The target is a Peptidase M1 alanyl aminopeptidase C-terminal domain-containing protein from Viridiplantae.

Target sequence: MTLHMSIHRQTAVYSLIGGFCGSPVNFHAKDGSGYNFLGEIVLQLDKINPQVASRMVSAFSRWRRFDESRQKLAKAQLEKIISANGLSENVFEIASKSLAV

Starting antibody Fv, numbered sequentially along each chain: VH: DVQLQESGPSLVKPSQTLSLTCSVTGDSVSFNQWSWIRKFPGNRLEYMGYVFLLGFTYYNPSLKSRISITRDTSKNQYYLDLNSVTTEDTATYYCANSSGEYWGQGTLVTVSA VL: DIVLTQSPATLSVTPGNSVSLSCRASQSIGNRVHWYQQKSHESPRLLIKFASSLVSGIPSRFSGSGSGTDFTLSINSVETEDFGMYFCQQRGPDPLTFGGGTKLEIK

Predicted structure:
């Protein structure tokens, strides 16, 4: 397994994630699948490009403004992210700040 | 409710490959990070490595190219292979989730001629 | 690798008294320290996350403090079930590393 991705593949991935985060139907899916998907992507991108990963995790920054059920689901993803092995300072800072206040 | 359980041989001969299985229930090995840790005689703990999403891995440099961690999502299991073992690899081996909340029971593996 | 130095190596205490266990990191790791308890023939049990966050189900007599390089696990009014090994773990850069442990034993 390799951690390498071409610049073209990285750009395409970033564009798709941006579109996903801007789509309420997908990102805010009732079952939390959108939050889980973003959390998984953040952890993978963190090993390749922490600056981009930290921008992606900021989609959770306003989680306290989500409805009650979605707040629980989004909080759970932030807690999973900060518990990850080898998490970069970039992602840790944003995720932990989001959980605090 | 997440549970992890190690299985594999308790005795391995020097120069052979130590192979262990971690069976996971209550969570999917397809997601999150899944780790192997070992405890040597004398209570020293060593973080060996982990596998995470899309099959990416991290291995402790102390194990160099001897270690391989893989998974089988259809069986919900992940595996440790440690090549070319010596008596210094005698330890209790644990599987654990990334947060450290859930650990297997541990399995003692003795490396002896 | 980040080295975590735990002291003392062994701590003898009479049940009912309070104790503090030290963990010092070779470089700053912010608050990215976890604490574990391990009793004989058991797996490690997570007590404290991120230096000070008590894990659900862990008795409130356990608490953690510190940041940067110096971290402390405190047990207020030690109970007989608390005897065993205690390890700190740094959760910052890979490889994740553990301290050498402190053995808590009955005086």
């Amino acid at each position: 397994m390799t951690l390498h991705m071409s610049i073209h593949r990285q750009t395409a991935v970033y564009s798709l994630i941006g579109g996903f985060c801007g789509s309420p139907v997908n990102f805010h899916a009732k079952d939390g699948s959108g939050y889980n998907f973003l959390g998984e992507i953040v952890l993978q991108l963190d090993k390749i490009n922490p600056q981009v990963a930290s921008r992606m995790v900021s989609a959770f920054s306003r989680w306290r403004r989500f409805d009650e059920s979605r707040q629980k689901l989004a909080k759970a993803q932030l807690e999973k992210i900060i518990s990850a092995n080898g998490l970069s300072e970039n992602v840790f800072e944003i995720a932990s700040k989001s959980l605090a206040v | 409710d997440v549970q992890l359980q190690e299985s594999g041989p308790s005795l391995v001969k020097p120069s052979q490959t130590l192979s262990l299985t971690c069976s996971v229930t209550g969570d999917s090995v397809s997601f999150n990070q899944w780790s192997w840790i070992r405890k040597f005689p004398g209570n020293r703990l060593e973080y060996m490595g982990y596998v995470f999403l899309l099959g990416f891995t991290y291995y402790n440099p102390s194990l160099k190219s001897r270690i391989s961690i893989t998974r089988d999502t259809s069986k919900n299991q992940y595996y440790l292979d440690l090549n070319s073992v010596t008596t210094e690899d005698t330890a209790t081996y644990y599987c654990a989730n990334s947060s450290g909340e859930y650990w297997g029971q541990g399995t003692l593996v003795t490396v002896s001629a | 690798d980040i080295v975590l130095t735990q002291s003392p190596a062994t701590l003898s205490v009479t049940p009912g008294n309070s104790v503090s266990l030290s963990c010092r990191a070779s470089q700053s790791i912010g608050n990215r320290v976890h604490w574990y308890q391990q009793k004989s023939h058991e797996s490690p049990r997570l007590l404290i996350k991120f230096a000070s966050s008590l894990v659900s189900g862990i008795p409130s007599r356990f608490s953690g403090s510190g940041s940067g390089t110096d971290f402390t696990l405190s047990i207020n009014s030690v109970e007989t079930e608390d005897f065993g090994m205690y390890f700190c773990q740094q959760r910052g850069p890979d490889p994740l590393t553990f301290g050498g442990g402190t053995k808590l034993e009955i005086k």

All structures and effects on binding here are a model's presumably reasonable predictions, not measurements.

The first design makes heavy Phe31Asn/light Gly92Tyr, and the predicted effect is positive. Light Gly92 only grazes the target's Gly86 and Leu87, whereas tyrosine lies along the loop from Gly86 to Glu89, and light Arg91 gains a backbone hydrogen bond with Gly86. Heavy position 31 trades contact with target Glu40 for a backbone hydrogen bond to Lys80. Covering the loop plausibly helps, though either change could be responsible. This becomes the current lead.

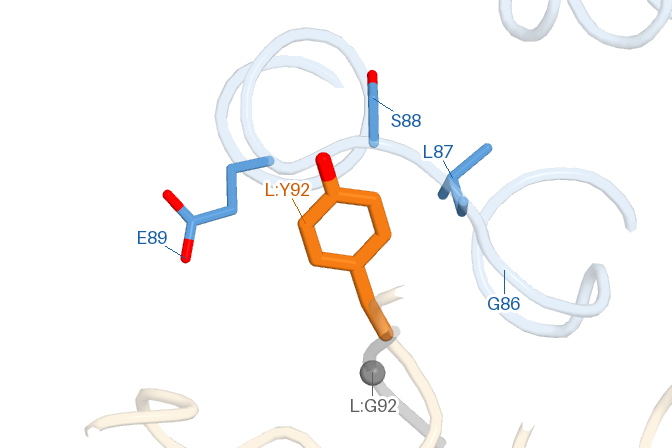
Light Gly92Tyr beside target Gly86 to Glu89, with the old side chain gray, the new one orange and target residues blue. Dashes in these pictures mark polar contacts in a single prediction; some don't hold up in repeat predictions, and the text doesn't count them.

With heavy Tyr59Val/light Leu96Asn, the modelled interface deteriorates. Heavy position 59 has no steady target contact in either form, and light Asn96 rests against target Asn85 as leucine does. The contacts do not explain the decline, and neither change is kept.

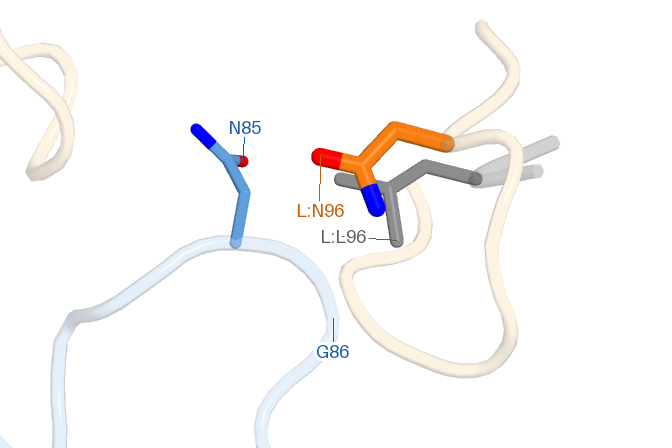
Light Leu96Asn with target Asn85 and Gly86.

Heavy Tyr50Arg/light Asn31Gly is predicted to be very damaging. The model cannot place this antibody with confidence. In the current lead, heavy Tyr50 hydrogen-bonds to target Lys47 and the Asn85 backbone, so arginine would replace a bonding ring with a positive charge near a lysine. Light Gly31 also lacks the side chain that meets target Phe92.

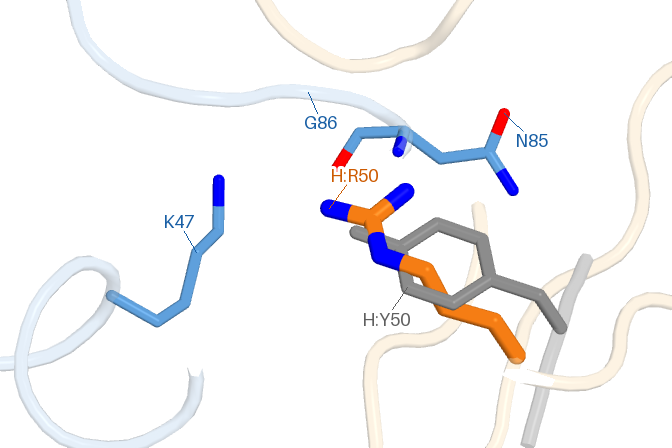
Heavy Tyr50Arg with target Lys47, Asn85 and Gly86.

For heavy Ser99Asp/light Arg32Lys, predicted binding is sharply reduced. No reliable complex emerges. Light Arg32 hydrogen-bonds to the target's Leu87 backbone and lies against Leu87 and Phe92. Lysine keeps the charge but lacks the flat guanidinium group that may serve both roles. Heavy Asp99, meanwhile, adds a charge where serine just brushes target Ser83.

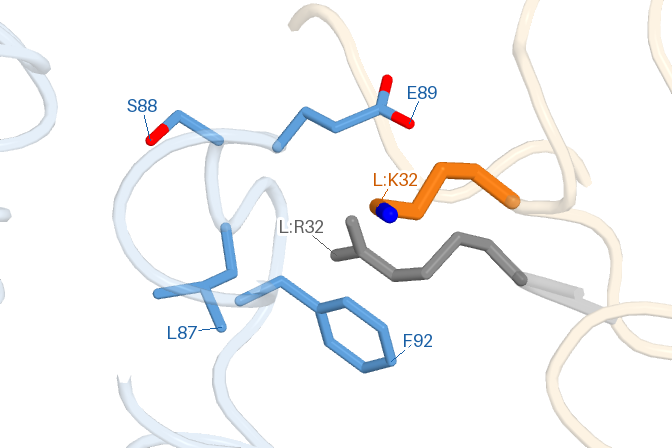
Light Arg32Lys with target Leu87, Ser88, Glu89 and Phe92.

The design with light Arg91Met/Leu96Lys is expected to be a much weaker binder. Its placement is uncertain. Methionine cannot reproduce the side-chain hydrogen bonding of light Arg91, which engages the target's Ser83 backbone and Asn85. Lysine puts a charge where light Leu96 sits against that same asparagine, so the pair may disturb its surroundings from both positions.

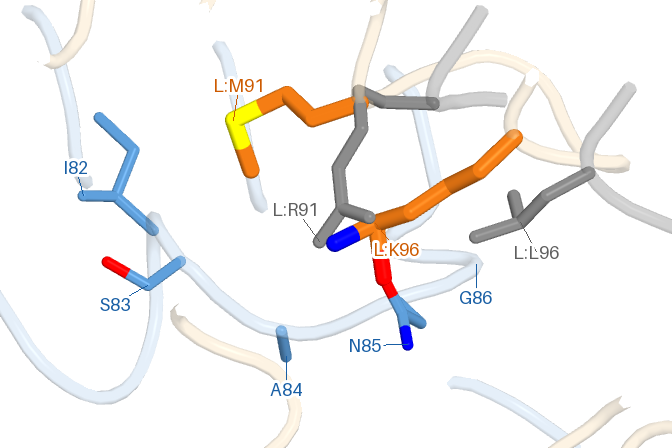
Light Arg91Met/Leu96Lys with target Ile82 to Gly86.

Heavy Leu54Ile/Ser98Arg has a strongly negative predicted effect. The model finds no convincing arrangement. Heavy Leu54 leans on target Gln44, and isoleucine preserves its hydrophobicity while altering its branching. The larger change is at heavy Ser98, which skims target Ser83, Ala84 and Asn85, where a long, charged arginine may not fit.

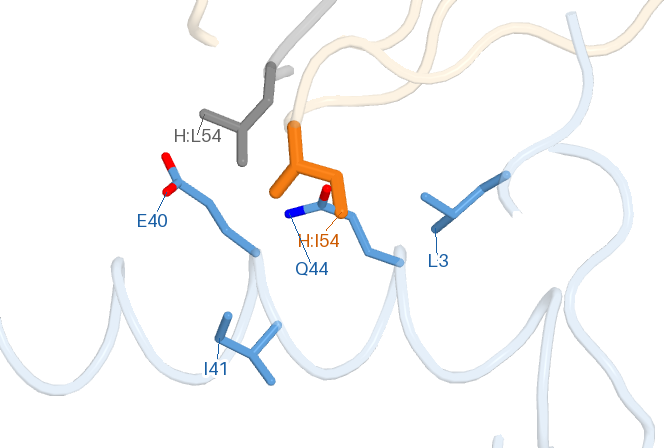
Heavy Leu54Ile, laid onto the earlier design's pose, with target Leu3, Glu40, Ile41 and Gln44.

Next comes heavy Ser98Phe/light Arg32Ser, and predicted binding falls steeply. Again there is no dependable complex to inspect. Heavy Phe98 would bring a rigid, nonpolar ring to the target's largely polar Ser83 to Asn85 stretch, while light Ser32 is probably too short to reach Leu87 and Phe92 as arginine does.

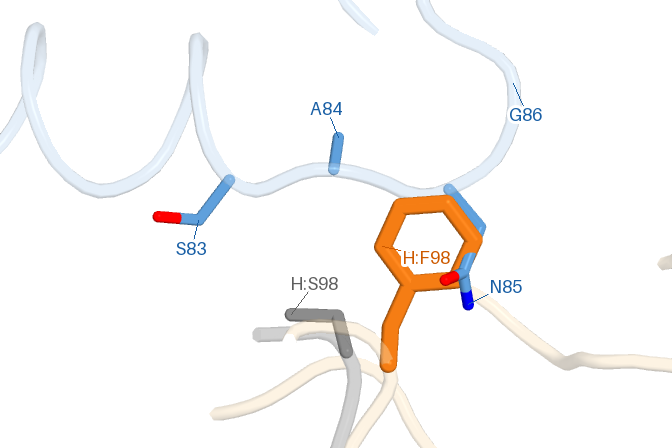
Heavy Ser98Phe, laid onto the earlier design's pose, with target Ser83 to Gly86.

Under heavy Ser98His/light Asp94His, the modelled interface deteriorates severely. The antibody has no settled position. Light Asp94 forms a salt bridge with target Lys47, which histidine cannot replace. Heavy His98 is polar, but its ring may be awkward beside target Ser83 and Ala84.

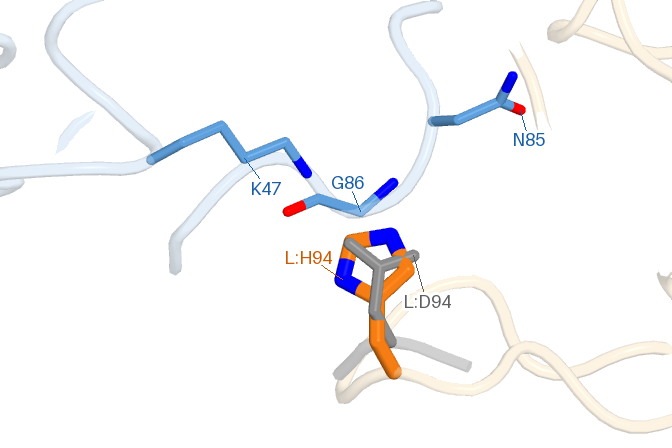
Light Asp94His, laid onto the earlier design's pose, with target Lys47, Asn85 and Gly86.

Light Arg91His/Leu96Asn is expected to bind far more weakly. The model offers no trustworthy contacts. Both original residues touch target Asn85, and a ring at light position 91 may suit that space poorly. Light Leu96Asn appeared earlier in a milder setback, which casts suspicion on the histidine or the combination.

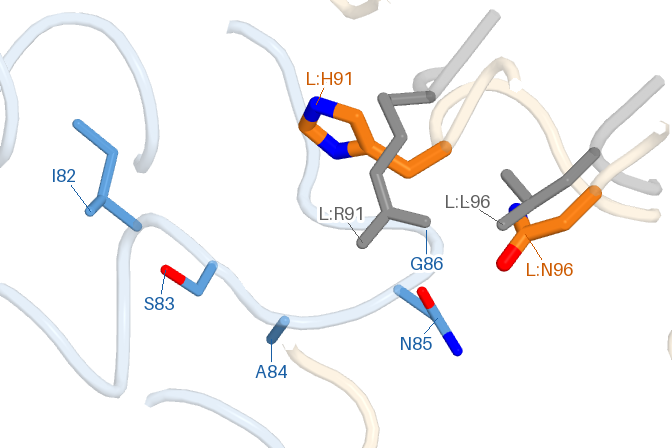
Light Arg91His/Leu96Asn with target Ile82 to Gly86.

Light Asn31Thr/Leu96Ala is predicted to be tolerated, with binding about unchanged. Light Thr31 loses steady contact with target Phe92, light Ala96 only grazes Asn85, and light Arg91 loses its hydrogen bond to Asn85. These contacts therefore seem individually dispensable. With no gain, the current lead stays.

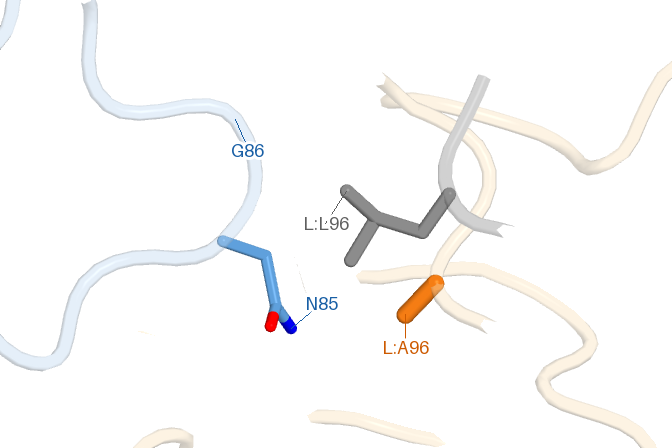
Light Leu96Ala with target Asn85 and Gly86.

With heavy Ser98Gln/light Asp94Glu, predicted binding is improved. Where serine hardly reaches the target, heavy Gln98 hydrogen-bonds to the Lys80 backbone and Ser83, rests against Ser83 and Ala84, and bonds through its own backbone to Asn85. A flexible, neutral amide may fit where arginine and rings apparently do not. Light Glu94 keeps the salt bridge to target Lys47 and also reaches Gly86. Although heavy Asn31 and Ser35 lose hydrogen bonds, the pair is carried into the current lead.

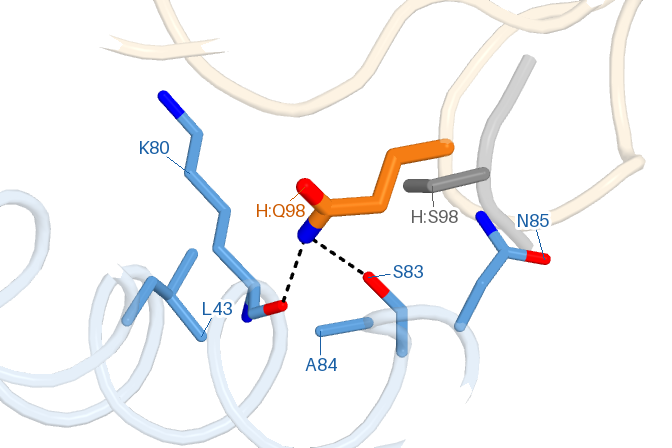
Heavy Ser98Gln with target Leu43, Lys80, Ser83, Ala84 and Asn85.

The predicted effect of heavy Leu54Asn/light Arg32Tyr is strongly negative. No credible complex forms in the model. Heavy Asn54 offers less nonpolar surface to target Gln44. Light Tyr32 might meet target Phe92, but probably cannot copy arginine's bond to the Leu87 backbone. Every replacement of light Arg32 has fared badly, though always alongside another change.

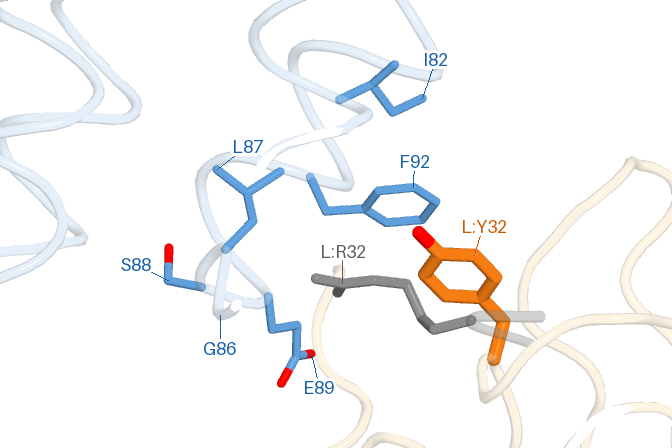
Light Arg32Tyr with target Ile82, Gly86 to Glu89, and Phe92.

Heavy Asn31Gly/Phe52Trp is expected to give a weaker binder. Heavy Gly31 makes a backbone hydrogen bond to target Lys80, and heavy Trp52 adds Lys47 to phenylalanine's contacts with Leu43 and Gln44. Heavy Phe56, however, loses touch with target Leu3. The larger ring may unsettle its neighbors, but the contacts give no clear cause. The pair is dropped.

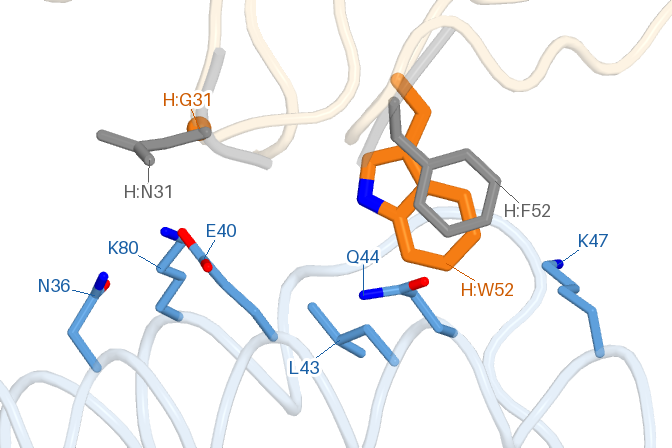
Heavy Phe52Trp/Asn31Gly with target Asn36, Glu40, Leu43, Gln44, Lys47 and Lys80.

After heavy Asn31Asp/light Phe50Tyr, predicted binding is essentially unchanged. Light Tyr50 retains the ring's contacts with target Ile82 and Phe92 and adds hydrogen bonds to the Ile82 and Ser83 backbone. Heavy Asp31 places a negative charge near target Glu40, which asparagine merely brushes. Gain and repulsion may cancel, and the current lead stands.

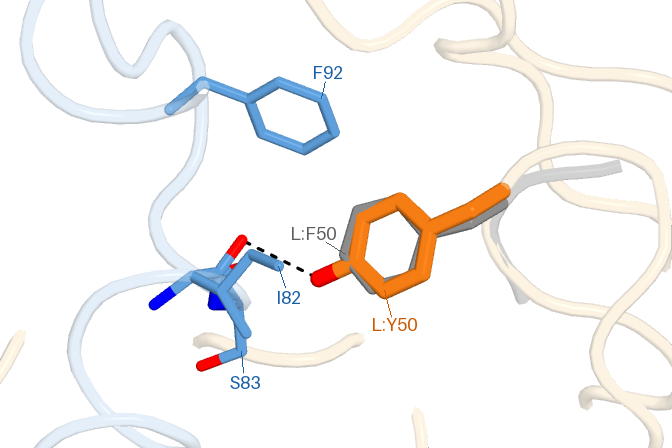
Light Phe50Tyr with target Ile82, Ser83 and Phe92.

Heavy Tyr50Glu/light Glu94Tyr is predicted to be highly damaging. Heavy Glu50 hydrogen-bonds to target Asn85 but loses tyrosine's bond to Lys47. Light Tyr94 bonds to Lys47 and the Asn85 backbone, yet gives up the salt bridge. Heavy Gln33 also loses its hold on Asn85, and heavy Gln98 its bond to Ser83. Exchanging the ring and the acid seems to disrupt the wider polar network.

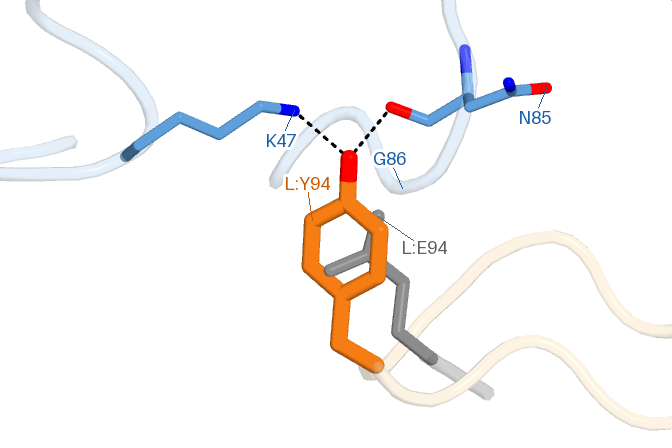
Light Glu94Tyr with target Lys47, Asn85 and Gly86.

Light Asn31Ile/Arg91Asn is predicted to be advantageous. Light Ile31 meets target Phe92 as asparagine does, but with a hydrophobic side chain better suited to a ring. Light Asn91 gives up arginine's hydrogen bonds to target Ser83 and Asn85 while keeping contact with Asn85 and the backbone bond with Gly86. Heavy Tyr50 regains a bond to the Asn85 backbone. Arginine is thus not essential, and the earlier losses with methionine and histidine may reflect shape or their partner changes. This becomes the current lead.

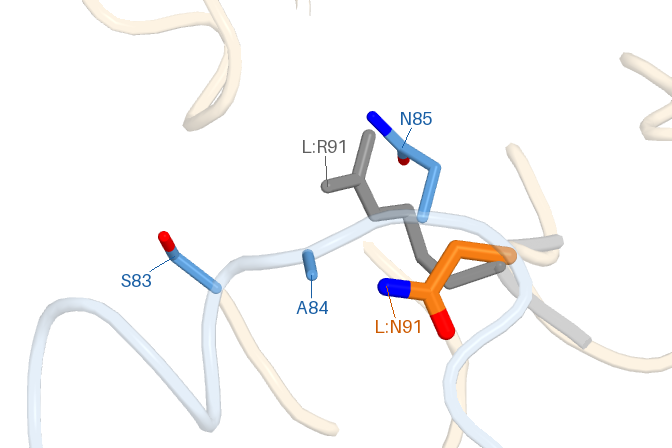
Light Arg91Asn with target Ser83, Ala84 and Asn85.

For heavy Tyr58Thr/light Pro93Ser, the predicted effect is negative. Neither position touches the target steadily, before or after. Light Tyr92 gains a hydrogen bond to target Glu89 but leaves Gly86, light Arg32 loses its salt bridge to Glu89, and heavy Phe52 loses contact with Leu43. The original residues may help hold the binding loops in shape, and both are retained.

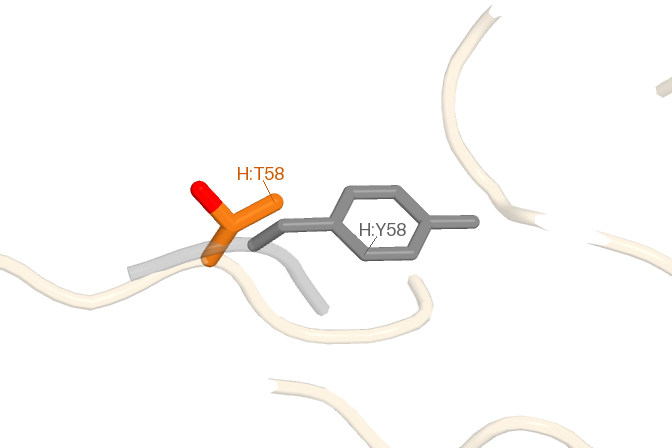
Heavy Tyr58Thr, with no target residue close enough to be drawn.

The best design overall carries heavy Phe31Asn/Ser98Gln and light Asn31Ile/Arg91Asn/Gly92Tyr/Asp94Glu. It is expected to be a much stronger binder than the starting antibody, with moderate confidence in the modelled interface.

Final sequence: VH: DVQLQESGPSLVKPSQTLSLTCSVTGDSVSNNQWSWIRKFPGNRLEYMGYVFLLGFTYYNPSLKSRISITRDTSKNQYYLDLNSVTTEDTATYYCANQSGEYWGQGTLVTVSA VL: DIVLTQSPATLSVTPGNSVSLSCRASQSIGIRVHWYQQKSHESPRLLIKFASSLVSGIPSRFSGSGSGTDFTLSINSVETEDFGMYFCQQNYPEPLTFGGGTKLEIK

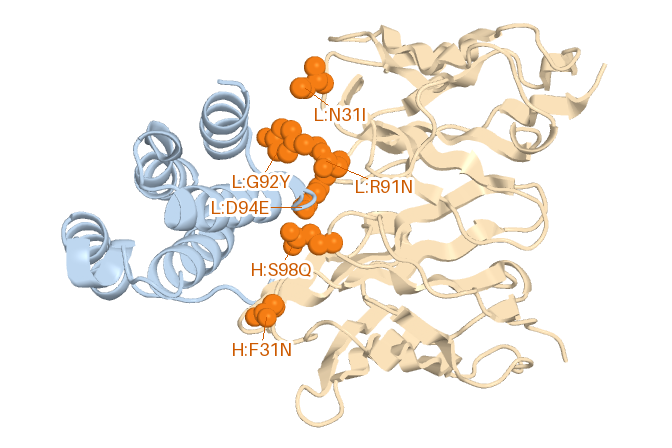
The final complex, with the target pale blue, the binder pale orange and side chains that differ from the start as orange spheres.

The predictions favor a binder that surrounds the target's Ala84 to Ser88 loop and leans on the flanking helices, although paired changes leave individual credit uncertain. Around target Asn85 and Ser83, they favor neutral polar groups: heavy Gln33, Tyr47, Tyr50 and Gln98, with a compact light Asn91. Target Lys47 suits heavy Tyr50 and an acid at light position 94. Light Tyr92 covers target Gly86 to Glu89, while light Arg32 bonds to the Leu87 backbone and pairs with Glu89. Nonpolar side chains complete the interface, with light Ile31 and Phe50 at the target's Ile82 and Phe92 patch, and heavy Phe52, Leu53, Leu54 and Phe56 along the Glu40 to Ile48 helix.

The same predictions argue against replacing light Arg32 or heavy Tyr50, removing the acid at light position 94, or putting a ring or positive charge at heavy position 98. They also urge caution with heavy Leu54, and with residues such as heavy Tyr58 and light Pro93 that may support the interface without touching the target.